Researcher: The target is a Rieske domain-containing protein from Actinomycetes: MENQISRRGFICGGLAAAAGVAISAPSADAAGGISIMRDGRVEVELSKFKVLAKIGGALVVGNVKDVPTALVRTGKNSYQGLDLRCTHEQVTSKLVSGTFKCPAHGSEFTKTGAVKIGPAQTGLNKIKTEVVGKTVILG

The starting minibinder is: QNEMEELMEDMEDFKDNMAFYYELQEILMNMLKTGRGSEEDMKDTMKNMRQAEKEMEEFIAKLQ

The two are predicted to dock like this:
Amino acid sequence: MENQISRRGFICGGLAAAAGVAISAPSADAAGGISIMRDGRVEVELSKFKVLAKIGGALVVGNVKDVPTALVRTGKNSYQGLDLRCTHEQVTSKLVSGTFKCPAHGSEFTKTGAVKIGPAQTGLNKIKTEVVGKTVILG
Amino acid sequence: QNEMEELMEDMEDFKDNMAFYYELQEILMNMLKTGRGSEEDMKDTMKNMRQAEKEMEEFIAKLQ
């Protein structure tokens, strides 16, 4: 059996490599620009996400220390992490048309996490962010 | 040139900041009207509005 071309970053046969897929092989290597650190923090490469090129843009980044999290660009070099668990009953909210909507009881939060529609009474909790060069570290 | 590209990016940021500022203003007005939202939500909203204003003012200052 020949050496897997994945050593050259090319084996598309295995699901892991091929998945790169859903996109192109280079995208698989860039993997959406989100890296999970050993301690569960998450690093986001800003240039990989067009939505973060706009101030006011929001991106669901996945779990940060087991907390479903979104990242919002709040200024040229300013970002805010949001715990997507609805403050009413901890059901994960989804980003829909610029707002976060809880599927359980219909709570809605603005893109910066403030309560827009109850029954939730407080905004989404914040996740710490740190801008490091062209990346943001969450958690 | 890089300066032209930076100016165009700054102009796009200015447009984005203006839109974001008005969204935040609507959010703040809704919280005041309904009493919905915590004091922290209001402070965060105002903080983001001040940041957007600051960035817009900085862009305008570059045009002098």
């Amino acid at each position: 059996m020949e050496n897997q071309i994945s050593r050259r970053g090319f084996i598309c046969g295995g699901l892991a490599a091929a998945a790169g897929v859903a996109i192109s092989a280079p995208s698989a290597d860039a993997a959406g620009g989100i890296s999970i650190m050993r301690d569960g923090r998450v690093e986001v490469e800003l240039s990989k996400f067009k939505v973060l090129a706009k101030i006011g843009g929001a991106l669901v980044v996945g779990n940060v220390k087991d907390v479903p999290t979104a990242l919002v660009r709040t200024g040229k070099n300013s970002y805010q992490g949001l715990d997507l668990r609805c403050t009413h009953e901890q059901v994960t909210s989804k980003l829909v048309s610029g707002t976060f909507k809880c599927p359980a009881h219909g709570s809605e939060f603005t893109k910066t996490g403030a309560v827009k529609i109850g029954p939730a009474q407080t905004g989404l909790n914040k996740i710490k962010t740190e801008v490091v060069g062209k990346t943001v570290i969450l958690g | 040139q890089n300066e032209m590209e930076e100016l165009m990016e700054d102009m796009e940021d200015f447009k984005d900041n203006m839109a974001f500022y008005y969204e935040l203003q609507e959010i703040l007005m809704n919280m005041l009207k309904t009493g919905r939202g915590s004091e922290e939500d209001m402070k965060d909203t105002m903080k983001n509005m001040r940041q957007a204003e600051k960035e817009m003012e900085e862009f305008i200052a570059k045009l002098q």

What does the site look like?

Modeller: The structures and binding effects discussed here are all computed, not measured. The binder's first helix lays Phe20 against target Ile55, Gly56, Thr74, Lys111 and Thr112. Its second helix reaches target Lys76 and Gly123, and the connecting loop touches target Val115. Acidic binder side chains pair with several target lysines.

Researcher: What does the binder mutation pair Asn17Tyr + Phe20Glu do?

Modeller: It ranks far worse, with no reliable pose. Both original residues lie against target Ile55, and burying a charge where Phe20 sits is probably costly.

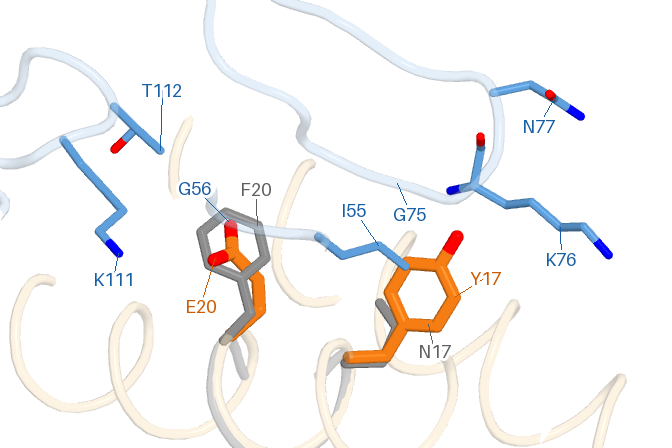
Asn17Tyr + Phe20Glu overlaid on the earlier pose near target Ile55 and Thr112, with old side chains gray, new ones orange and target residues blue. Dashes in these pictures mark polar contacts in a single prediction; the discussion ignores those that don't recur across predictions.

Researcher: And Glu55Pro + Lys62His?

Modeller: A large predicted loss, leaving the binder's placement uncertain. Glu55 hydrogen-bonds to the backbone of target Lys76. Proline cannot replace that bond and may distort the second helix, outweighing any relief from moving Lys62's charge away from Lys76.

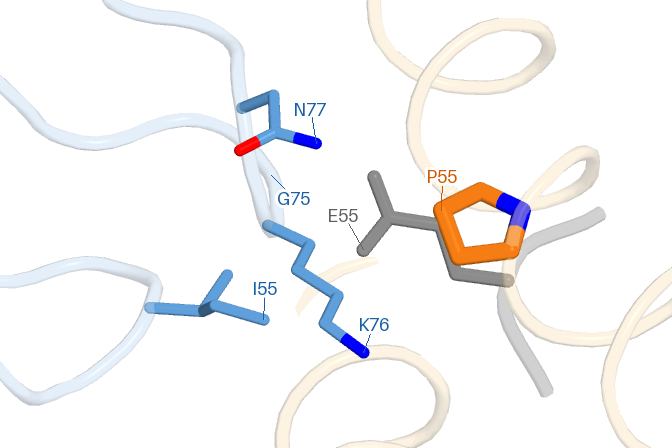
Glu55Pro beside target Gly75 and Lys76.

Researcher: How about Asp13Ser + Asp41Asn?

Modeller: The calculation strongly disfavors it and finds no convincing pose. Asp13 rests on target Ile55, while Asp41 hydrogen-bonds to the backbone of target Gly123. Neutral asparagine may accept that bond more weakly.

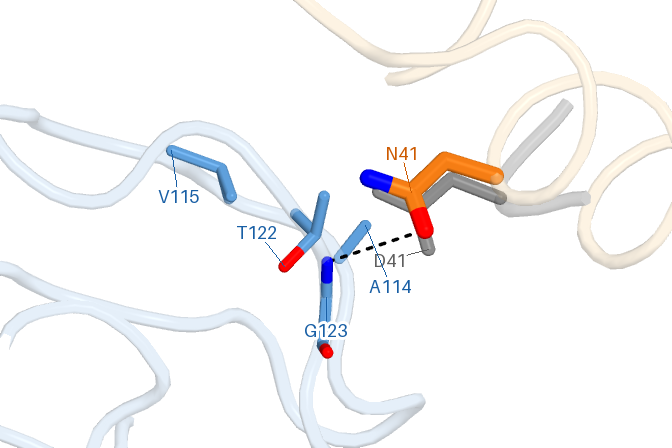
Asp41Asn near target Ala114 and Gly123.

Researcher: What about Phe20Met + Arg36Leu?

Modeller: A large predicted gain, so this becomes the working design. Met20 only brushes the patch that phenylalanine covered. Leu36 keeps target Val115 and adds Gln121, whose backbone now hydrogen-bonds to that of binder Gly37. A compact hydrophobic residue may seat the loop better, though neither mutation is tested alone.

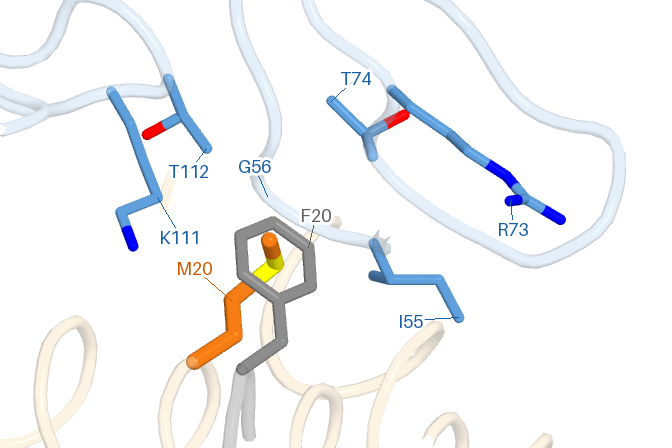
Phe20Met among target Ile55, Gly56 and Thr74.

Researcher: Next, Asn30Asp + Asp41His?

Modeller: It ranks far below the working design, without a dependable pose. Asn30 only grazes target Lys116, so I suspect the ring replacing Asp41's carboxylate at target Gly123.

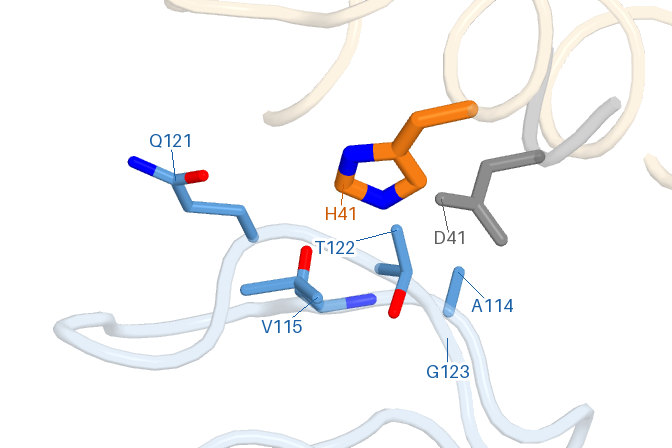
Asp41His near target Thr122 and Gly123.

Researcher: How does Met20Tyr + Asn30His fare?

Modeller: Predicted binding is sharply reduced, and no clear pose emerges. Phenylalanine fits at position 20, so a ring alone is an unlikely cause. Tyrosine's hydroxyl, or histidine near target Lys116, may fit poorly.

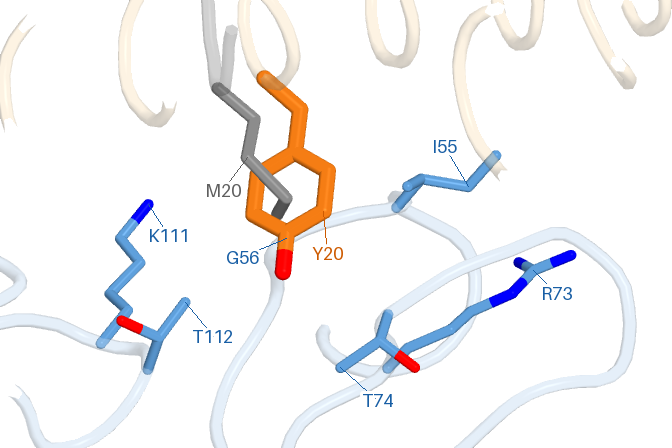
Met20Tyr near target Ile55 and Thr74.

Researcher: And Leu24Thr + Asp41Tyr?

Modeller: That is predicted to destabilize the complex severely, leaving it unresolved. Threonine suits helices less than leucine, which skims target Thr112, and tyrosine may be too bulky beside target Gly123.

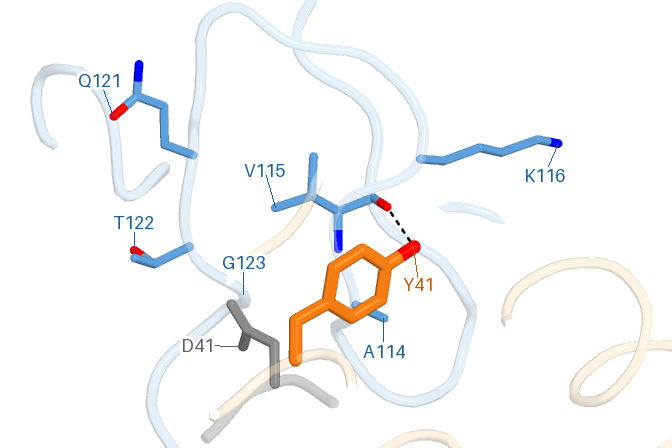
Asp41Tyr near target Thr122 and Gly123.

Researcher: What happens with Glu39Ser + Asp41Glu?

Modeller: It ranks much worse. Position 39 has no lasting target contact either way, and Glu41 keeps the Gly123 bond. Binder Asn48 loses target Thr112, but the contacts hardly explain so large a drop.

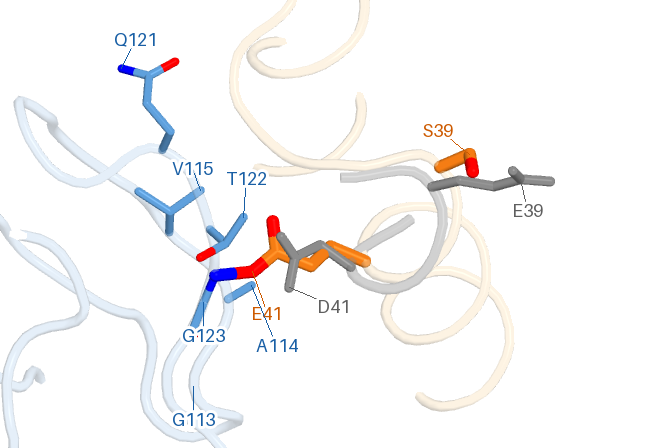
Glu39Ser + Asp41Glu, with target Thr122 and Gly123.

Researcher: Take Met20Phe + Leu36Gln.

Modeller: A large predicted loss. Phe20 sits snugly on target Ile55 again, but Gln36 only grazes target Val115. The Gly37 bond to target Gln121 disappears, as does Glu12's salt bridge to target Lys54. This suggests Leu36 matters, without isolating it.

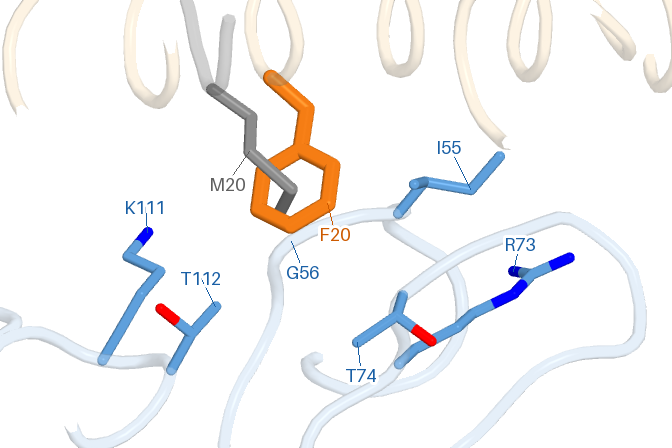
Met20Phe against target Ile55, Gly56 and Thr112.

Researcher: What of Asp16Glu + Asn30Asp?

Modeller: The pair is heavily disfavored. Glu16 keeps the hydrogen bond to target Ile55's backbone but loses the packing there and the salt bridge to target Lys54, so aspartate's shorter reach may matter. Asp30 drifts from target Lys116 despite their opposite charges.

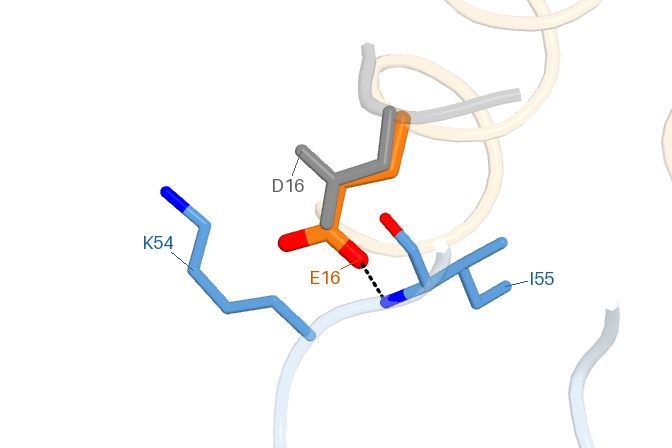
Asp16Glu beside target Lys54 and Ile55.

Researcher: And Asp13Asn + Asn48Leu?

Modeller: Predicted binding is improved, and both mutations join the working design. Asn13 still rests on target Ile55, now without a charge against that nonpolar side chain. Leu48 spans target Thr74 as well as Thr112, plausibly meeting their methyl groups, and binder Gln51 gains a bond to Thr74's backbone.

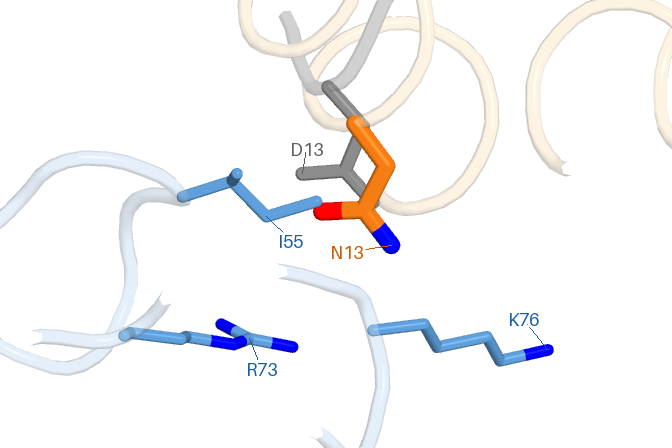
Asp13Asn near target Ile55 and Lys76.

Researcher: How about Asp41Leu + Leu48Tyr?

Modeller: It ranks far worse, with no trustworthy pose. Leucine's side chain cannot hydrogen-bond to target Gly123, and tyrosine may crowd the two target threonines.

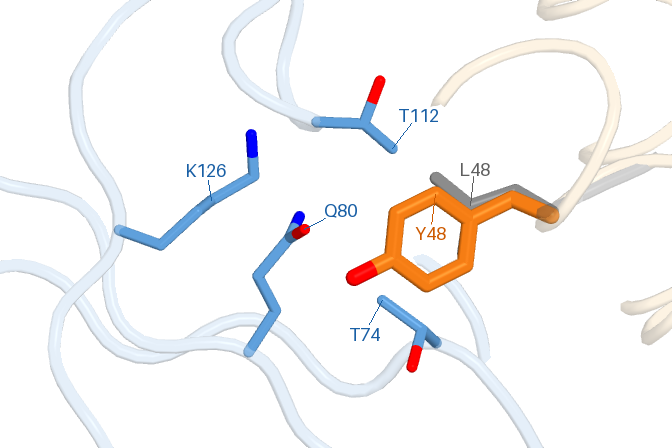
Leu48Tyr overlaid on the earlier pose near target Thr74 and Thr112.

Researcher: What does Glu12Arg + Asp41Glu do?

Modeller: It gives a predicted loss. Arg12 forfeits the salt bridge to target Lys54 and only brushes Ala53. Glu41 keeps target Gly123 and adds a bond to Val115's backbone, so the charge reversal is a plausible cause, although Glu41 also appears in an earlier loss.

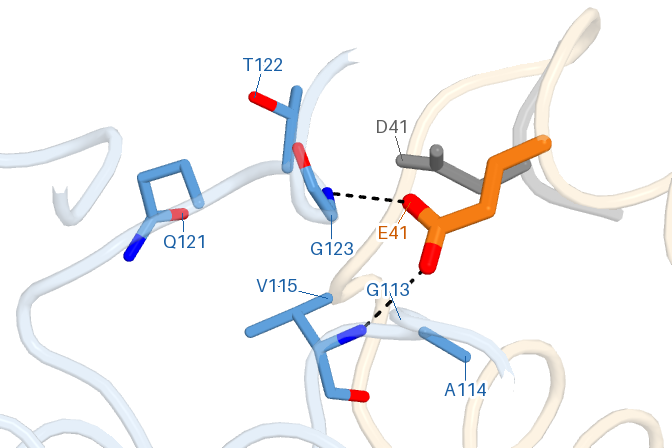
Asp41Glu near target Ala114, Val115 and Gly123.

Researcher: And Asn2Thr + Ile27Ser?

Modeller: The calculation favors it, making it the working design. Position 2 stays clear of the target, and Ser27 touches target Thr110 more lightly than isoleucine did. Meanwhile Met20 settles onto target Thr112, and Asn30 bonds to target Lys116's backbone. The smaller residue may let the helix approach more closely.

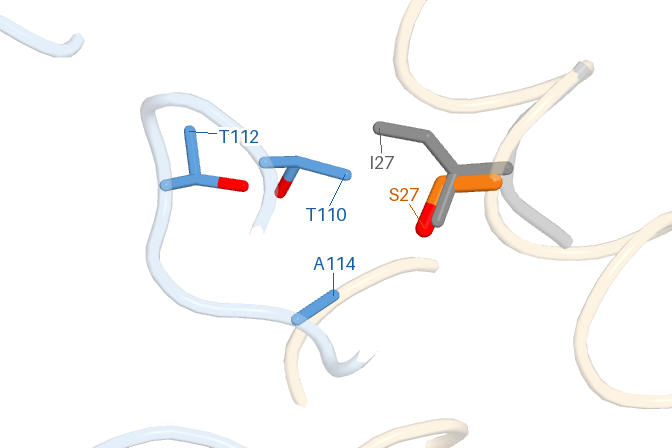
Ile27Ser near target Thr110 and Ala114.

Researcher: What about Glu23Gln + Asp41Ser?

Modeller: Predicted binding is greatly reduced, and the pose becomes uncertain. Glutamine cannot keep Glu23's salt bridge to target Lys111, and serine may be too short to reach target Gly123.

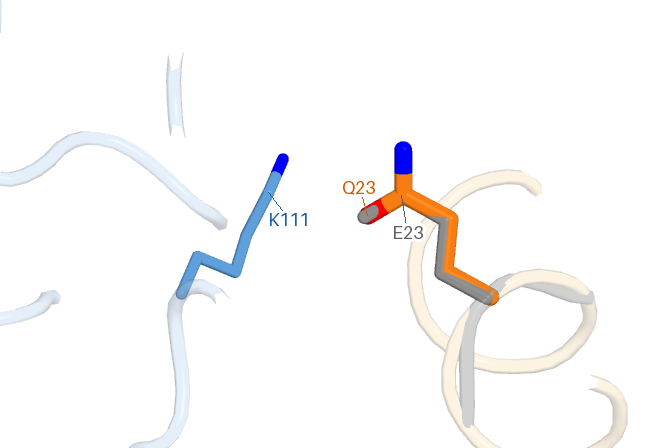
Glu23Gln overlaid on the earlier pose beside target Lys111.

Researcher: And Asp10Trp + Glu55Ala?

Modeller: A large predicted loss. Trp10 gives up a faint contact with target Lys76, and Ala55 loses both the packing and the backbone bond there. Binder residues 13, 16 and 20 also shed contacts, suggesting that Glu55 helps position both helices.

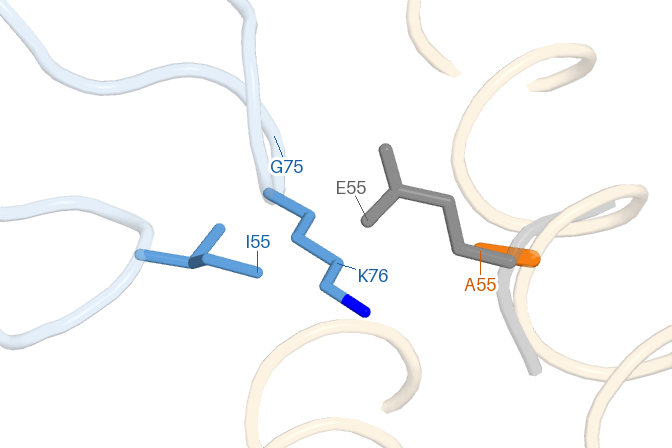
Glu55Ala near target Gly75 and Lys76.

Researcher: Which design comes out best?

Modeller: The one carrying Asn2Thr + Asp13Asn + Phe20Met + Ile27Ser + Arg36Leu + Asn48Leu. It ranks far better than the start, with a confidently predicted interface: QTEMEELMEDMENFKDNMAMYYELQESLMNMLKTGLGSEEDMKDTMKLMRQAEKEMEEFIAKLQ

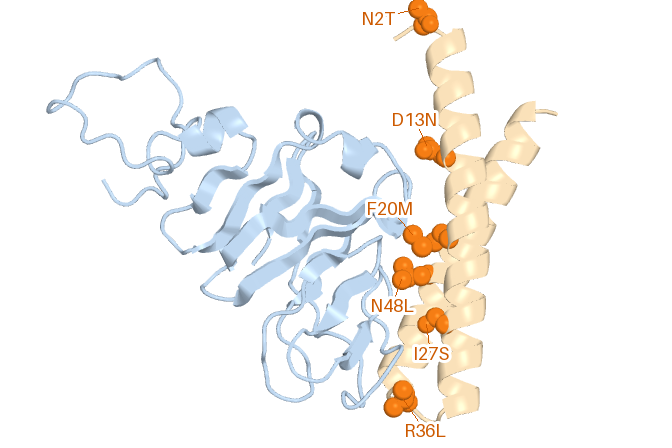
The final complex, with the target pale blue, the binder pale orange and changed side chains as orange spheres.

Researcher: So what does this target want from a binder?

Modeller: The predictions favor medium-sized hydrophobic side chains: Met20 on target Ile55 and Thr112, Leu36 on target Val115, Ile117 and Gln121, and Leu48 on target Thr74 and Thr112. Around them, binder Glu12 and Asp16 pair with target Lys54, Glu23 with Lys111, and Asp44 with Lys126. Binder Asp16, Asn30, Gly37, Asp41, Gln51 and Glu55 hydrogen-bond to the target's backbone. Neutral Asn13 and small Ser27 accompany predicted gains.

Every variant replacing Asp41 or Glu55 ranks worse, as do those with glutamate at 20, tyrosine at 20 or 48, glutamine at 36, or a broken salt bridge to Lys54 or Lys111. The predictions favor avoiding these, though the mutations all come in pairs, so individual credit and blame remain inferences.